A nanobody against a Demosthenesvirus tail assembly chaperone

The binder covers a helical surface of the Demosthenesvirus tail assembly chaperone, where a hydrophobic patch lies among charged side chains. All structures and binding outcomes here are computed predictions, and none has been measured.

Target sequence: MPAKDPSRDGLLAKYFVSRIDGKPMGWCFVLEESDPATPSALHAYATAVKDTHPELARDLFIASMKLRTKNVEQAKETSDNDNRV

Starting nanobody: QVQLQESGGGLVQAGGSLRLSCAASGSTDRLLATDWDRQAPGKQRELVATIFSDGITIYADSVKGRFTISRDNAKNTVYLQMNSLKPEDTAVYYCNAYYLDPGGNVNSYWGQGTQVTVSS

Predicted structure:
């Protein structure tokens, strides 16, 4: 298979991922806290599953709100530092 | 320290209604969500409903269409309106609230619980 090219490909292999129960896994995508898009992704997934998996939805909504607040605080700190003379 | 006080529990016949209240005091941290959970004797605690600070609500399948969670921000109080009660709704009902502290941690606080007993 051709090697992935970071200058062209959007999906890059960054992680080794396996299931704890050892079952075969299909395609997956890893979201990290450091990604500013993660809160929105968690919110959307929580919304999609709130009627079928209410406990998961609750945990993901809370995680989304926590991460969204952390991202705003970090952006404010960076902007303040950038404005120092 | 956050204090949560549940009220509104009691004995009711099947088909009846109750409204539970969870009054919060003692925190200036940002409220993220409030749960109602319940635990019947010999069973695991289960989620009943959640209301988020933005107004999103979540319900367990067993209570959808019968229970409504709501919040009065002026009173710092979350309500659980329970209609069409069944004997299987008999449990101790707990409120649990999640707050975001200034350090970015999510902390949860529990009330003491209020007994709901539904007789047939």
């Amino acid at each position: 298979m051709p090697a992935k090219d970071p200058s062209r490909d959007g999906l890059l292999a960054k992680y080794f991922v396996s299931r704890i129960d050892g079952k075969p896994m299909g395609w997956c995508f890893v979201l990290e806290e450091s990604d500013p898009a993660t809160p929105s992704a968690l919110h959307a997934y929580a919304t999609a599953v709130k009627d079928t998996h209410p406990e998961l939805a609750r945990d993901l909504f809370i995680a989304s709100m926590k991460l969204r607040t952390k991202n705003v605080e970090q952006a404010k700190e960076t902007s303040d530092n950038d404005n120092r003379v | 320290q956050v204090q949560l006080q549940e009220s509104g529990g009691g004995l009711v016949q099947a088909g009846g209604s109750l409204r539970l209240s969870c009054a919060a005091s003692g925190s200036t941290d940002r409220l993220l969500a409030t749960d109602w959970d319940r635990q019947a004797p010999g069973k695991q605690r289960e989620l009943v409903a959640t209301i988020f600070s933005d107004g999103i609500t979540i319900y367990a399948d067993s209570v959808k269409g019968r229970f409504t969670i709501s919040r009065d921000n002026a009173k710092n109080t979350v309500y659980l309106q329970m209609n069409s009660l069944k004997p299987e709704d008999t449990a101790v009902y707990y409120c649990n609230a999640y707050y975001l502290d200034p350090g970015g941690n999510v902390n949860s606080y529990w009330g003491q619980g209020t007994q709901v007993t539904v007789s047939s």

Numbering runs sequentially along each chain, not by an antibody scheme. The target's patch consists of F61, I62 and M65, with K50, D51, E55 and R58 toward one end of the site and K66, K70 and E73 toward the other. Every substitution is in the binder, and each mutant is compared with the working design, the best so far.

1. Y98I changes a CDR3 tyrosine that packs against target I62. Predicted affinity is higher, and this mutant becomes the working design. Isoleucine keeps the contact, perhaps fitting this aliphatic partner better. Binder R30 gains a salt bridge to target E73 and binder L100 reaches target K66, while binder L47 loses its packing.

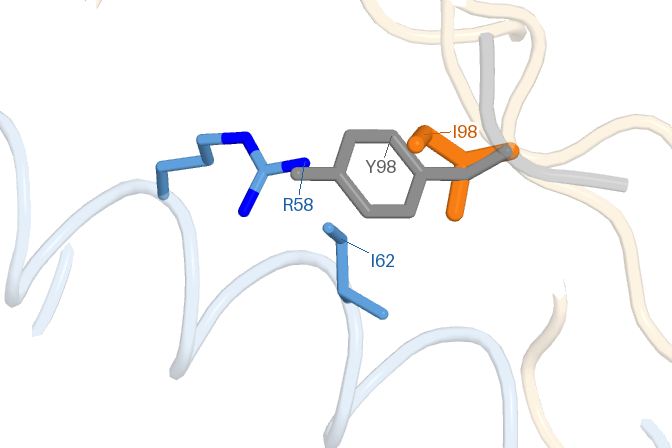
Y98I beside target R58 and I62, with the old side chain gray, the new one orange and target residues blue. Throughout, dashed lines are the polar contacts of just the one model drawn; the text counts only contacts that most of the models share.

2. I56L alters a CDR2 residue resting on target H43 and F61. Predicted affinity is essentially unchanged, so I56 stays. Leucine gives up H43 but holds F61, suggesting that either isomer can cover the ring.

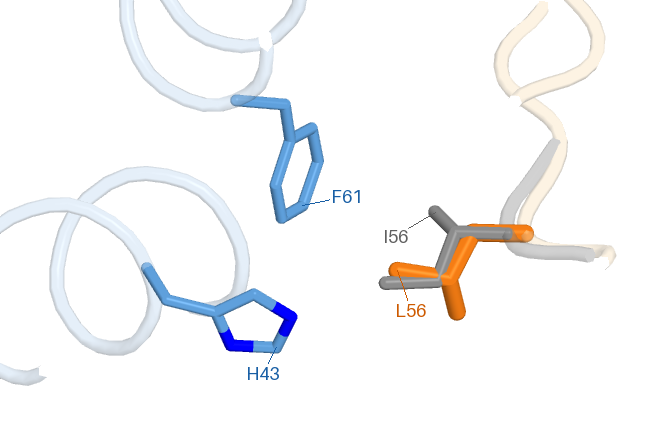
I56L with target H43 and F61.

3. T50Q lengthens a CDR2 threonine that only grazes target R58. The mutant is expected to be a much weaker binder and is dropped. It has no reliable modelled pose; there may be little room here for a longer side chain.

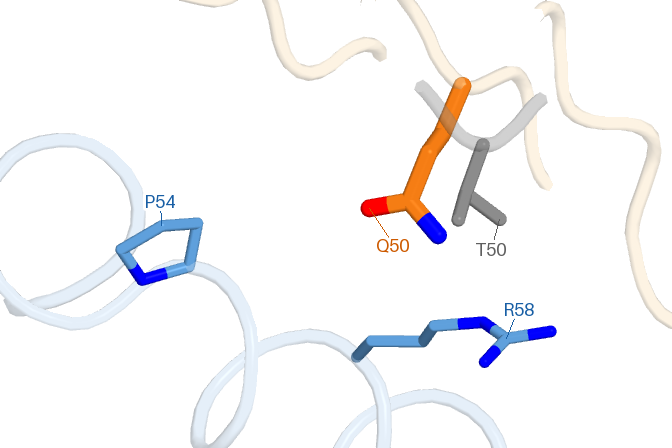
T50Q near target P54 and R58.

4. D35W replaces the CDR1 aspartate that packs against target R58 and forms a salt bridge with it. This is expected to reduce affinity sharply, and D35 is retained. The complex cannot be modelled with confidence, but tryptophan removes the arginine's countercharge and adds bulk, and either could be costly.

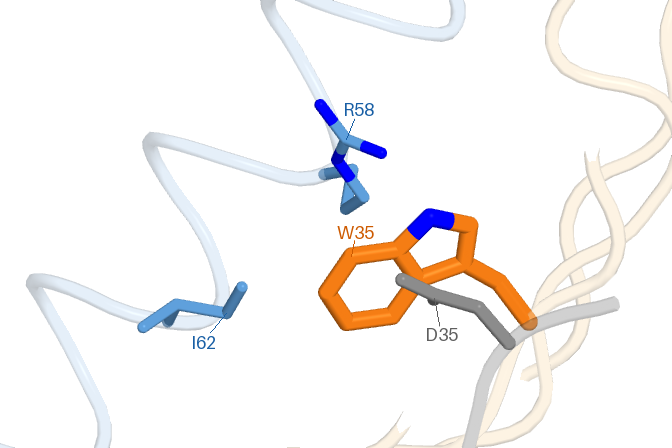
D35W beside target R58 and I62.

5. F52W/I58F enlarges two CDR2 residues: F52 lies on target R58, F61 and M65, and I58 on target P54, A57, R58 and F61. Predicted affinity is far lower, and both are discarded. The binder's placement becomes uncertain. Crowding is plausible, though neither substitution can be blamed individually.

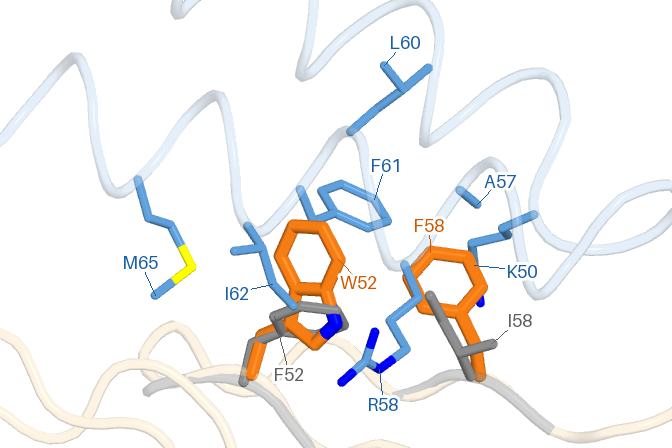
F52W/I58F laid onto the earlier design's pose, near target A57, R58, F61 and M65.

6. L32E/D35N changes the CDR1 leucine on target M65 and the aspartate paired with target R58. A much weaker binder is expected, so the working design stands. No dependable pose emerges. A charge beside methionine and a lost salt bridge are both possible causes.

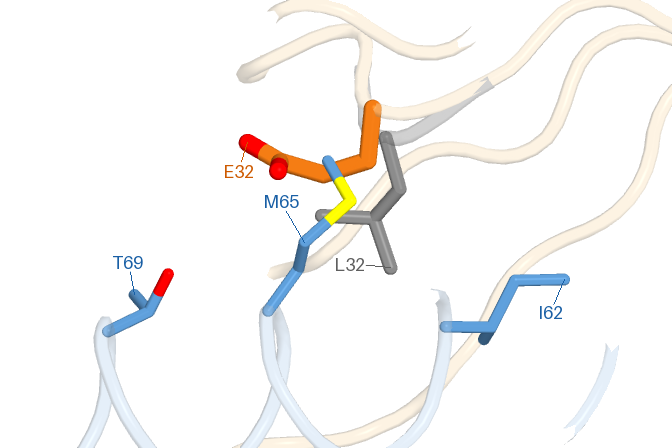
L32E laid onto the earlier design's pose, with target I62, M65 and T69.

7. D35E extends the acidic partner of target R58 by one methylene. Predicted affinity holds about level, and aspartate stays. Glutamate preserves both the packing and the salt bridge, which suggests that charge matters more here than exact length.

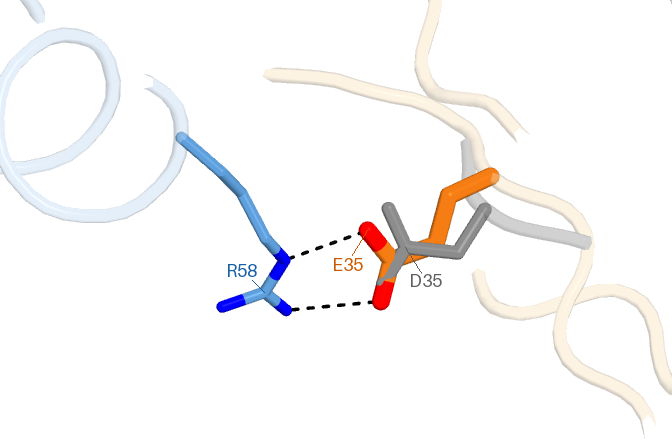
D35E with target R58.

8. L32Y/Y59D replaces the leucine on target M65 and a CDR2 tyrosine that just brushes target P54. The pair is expected to reduce affinity greatly and is not kept. Without a trustworthy pose, contacts cannot show which substitution is responsible.

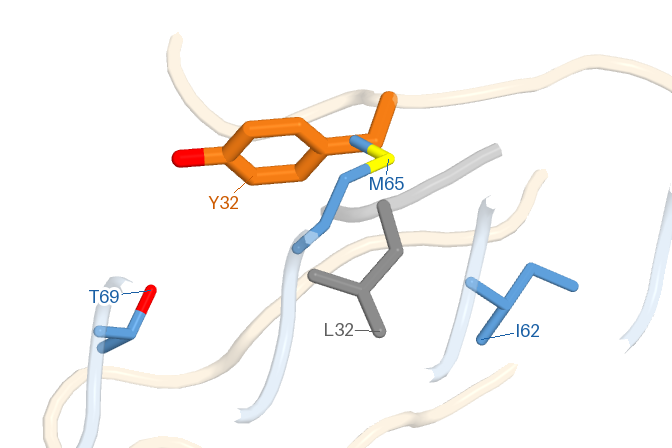
L32Y near target I62, M65 and T69.

9. F52Y/I98L adds a hydroxyl to the ring lying on target R58, F61 and M65, and shifts the branch of the side chain on target I62. Predicted affinity falls steeply, so neither is adopted. The binding arrangement is unresolved. Both changes look conservative, but either might disturb a close fit over the hydrophobic patch.

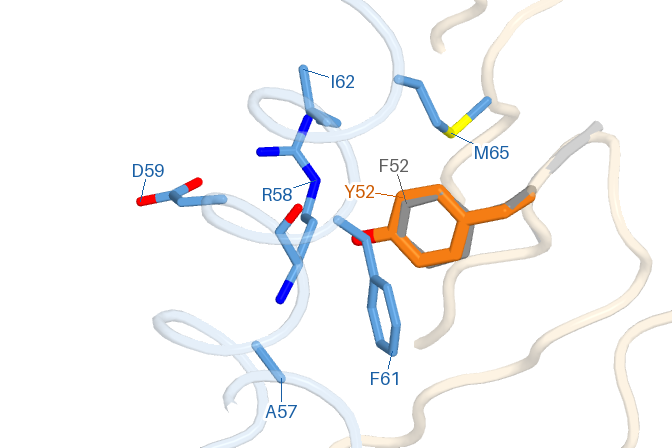
F52Y laid onto the earlier design's pose, with target R58, F61, I62 and M65.

10. L32Y, now alone, exchanges the leucine on target M65 for an aromatic residue. The mutant is expected to be a weaker binder, and L32 remains. Again no pose is reliable; a compact hydrophobic side chain probably suits this spot. The drop is smaller than with L32Y/Y59D, implying that Y59D adds a cost in that pair.

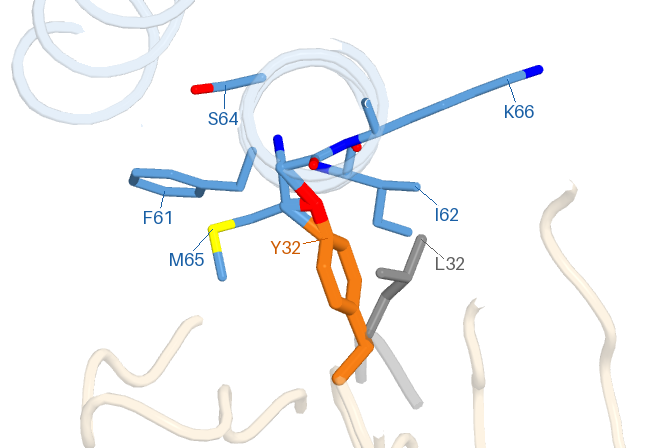
L32Y among target F61, I62, M65 and K66.

11. D35H/I58Q changes the acid paired with target R58 and the isoleucine spanning target P54, A57, R58 and F61. Predicted affinity is much lower, and the mutant is set aside. Its position on the target is uncertain. Loss of the negative charge and a polar amide on a largely nonpolar surface may each contribute.

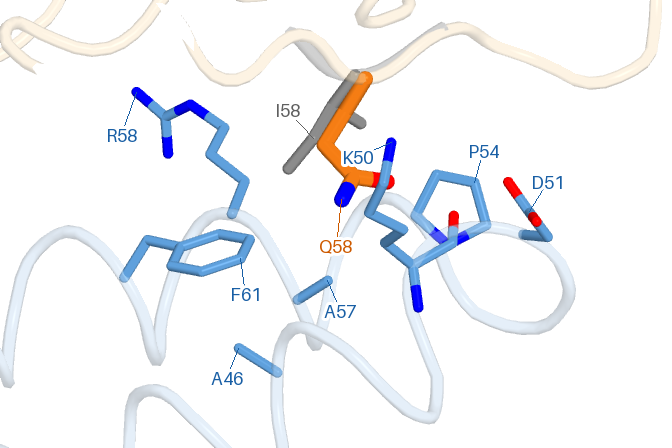
I58Q laid onto the earlier design's pose, near target P54, A57, R58 and F61.

12. G104Y adds a side chain to a CDR3 glycine that scarcely meets target K66. This is expected to enhance affinity greatly, and it joins Y98I in the working design. Tyrosine packs against target K70 and E73 and hydrogen-bonds to E73, probably helping by covering surface that glycine cannot reach. Binder I58 meanwhile trades target A57 and F61 for K50.

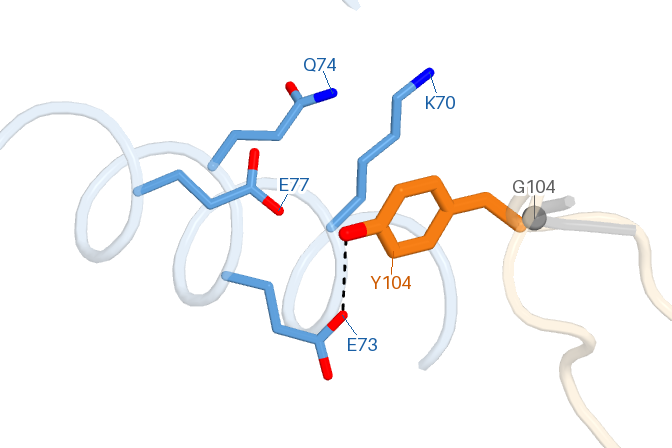
G104Y with target K70, E73, Q74 and E77.

13. N105D makes an acid of a CDR3 asparagine that has no persistent target contact. Predicted affinity hardly moves, and N105 stays. Aspartate finds no steady partner either, which likely explains the indifference.

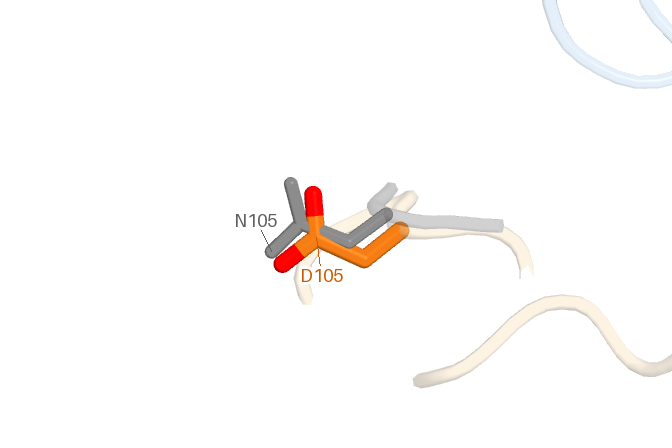
N105D, with no target residue close enough to be drawn.

14. V106I enlarges the CDR3 valine lying against target I62 and K66. The mutant is expected to bind about as well, and valine is retained. Isoleucine keeps both contacts. Binder Y104 gains a backbone hydrogen bond with target K66 while binder K64 loses its salt bridge to target D51, changes that may offset each other.

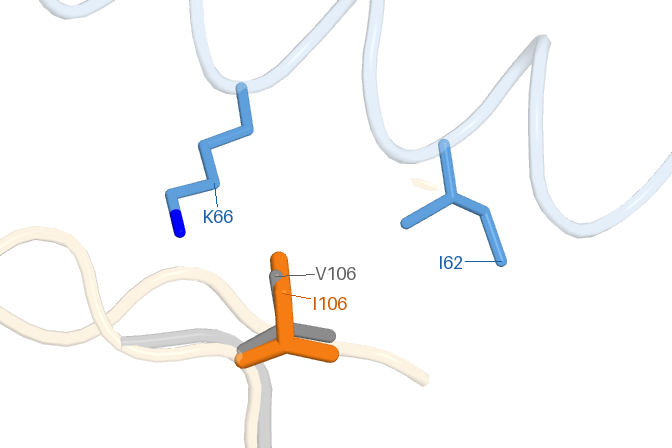
V106I beside target I62 and K66.

15. F52L/S53R replaces the phenylalanine on target R58, F61 and M65 and a neighboring serine that grazes M65. The mutant is expected to be a stronger binder, and both substitutions enter the working design. L52 holds F61 and M65 but releases R58, and R53 only skims target M65 and T69. Binder T50, A33 and I58 gain packing on target R58, I62 and A57, respectively. The smaller leucine may let the loop settle closer, but neither substitution is tested alone.

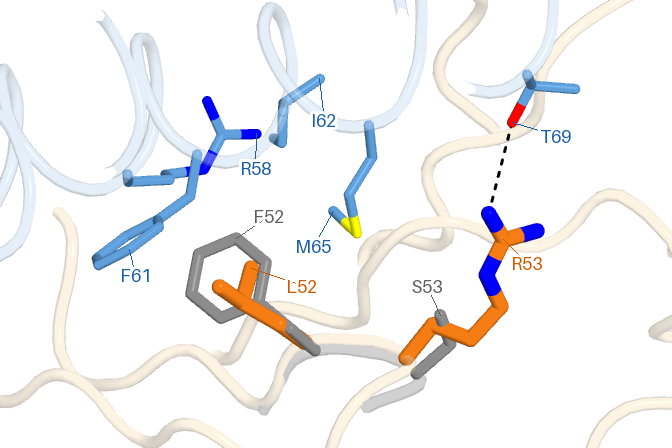
F52L/S53R with target R58, F61, I62, M65 and T69.

16. I56Y/Y104Q changes the isoleucine now resting on target K50 and F61 and the tyrosine on target K70 and E73. Predicted affinity is far lower, so both are rejected. Y56 keeps the same partners; Q104 retains K70 and the hydrogen bond to E73 and adds a backbone hydrogen bond with target K66, but no longer packs on E73. Binder T57 and I58 both lose hold of target K50. The cost could arise at either end of the interface.

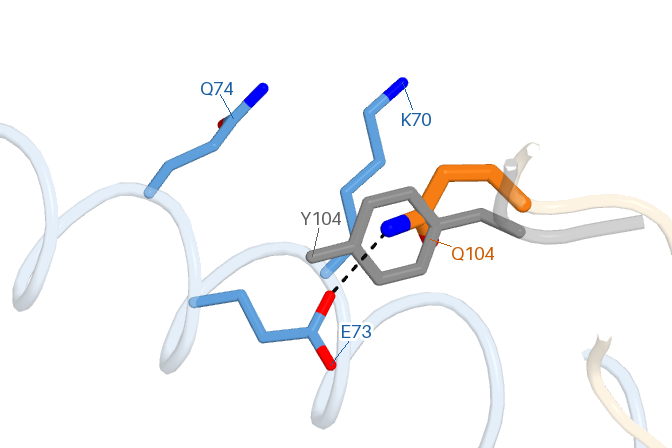
Y104Q near target K70, E73 and Q74.

17. T50E puts an acid in place of the threonine that now packs against target R58. It is expected to reduce affinity severely, and T50 stays. Glutamate does form a salt bridge with R58, but binder A33, D35 and L47 lose packing on target I62, R58 and E55, respectively. Together with T50Q, this suggests that a longer side chain disturbs its neighbors here, even when its charge is complementary.

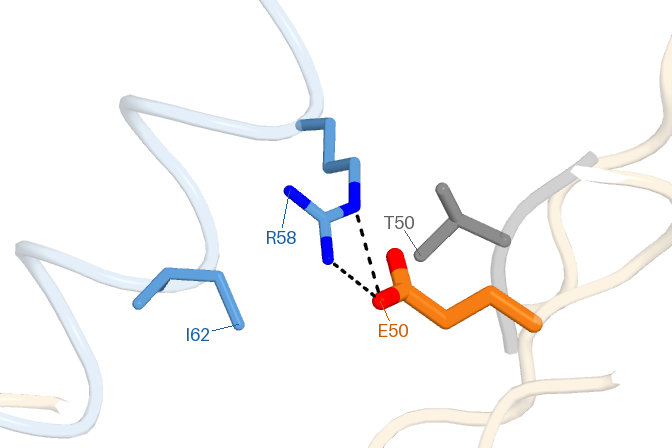
T50E beside target R58 and I62.

The best design carries F52L/S53R/Y98I/G104Y. It has a confidently modelled interface and is expected to be a much stronger binder than the starting nanobody.

Final sequence: QVQLQESGGGLVQAGGSLRLSCAASGSTDRLLATDWDRQAPGKQRELVATILRDGITIYADSVKGRFTISRDNAKNTVYLQMNSLKPEDTAVYYCNAIYLDPGYNVNSYWGQGTQVTVSS

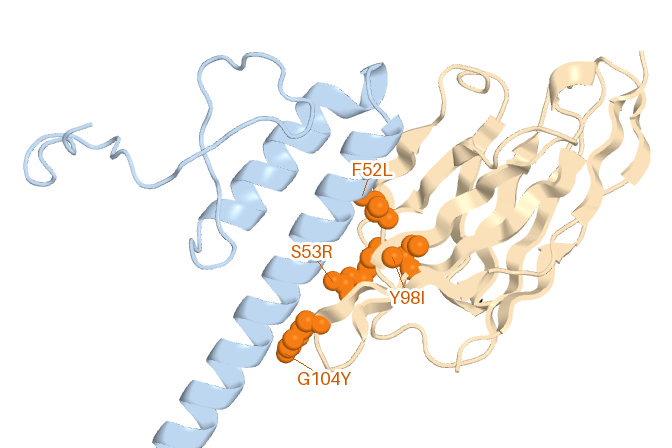
The whole final complex, with the target pale blue, the binder pale orange and side chains that differ from the start as orange spheres.

The predictions favor modestly sized aliphatic side chains over the target's F61, I62 and M65, supplied by binder L32, L52, I56, I58, I98 and V106. Target R58 is best met by an acid at binder position 35, aspartate or glutamate, with a short threonine at 50. At one end, binder T57 hydrogen-bonds through the backbone with target K50, and binder K64 pairs with target D51. At the other, binder R30 pairs with target E73, and a tyrosine at 104, covering target K70 and E73, gives the largest predicted gain.

The predictions disfavor glutamine or glutamate at binder position 50, tryptophan at 35 and tyrosine at 32. Larger or more polar residues at 52 and 58, and neutral amide or histidine replacements at 35, also look unfavorable, although that evidence comes only from paired substitutions.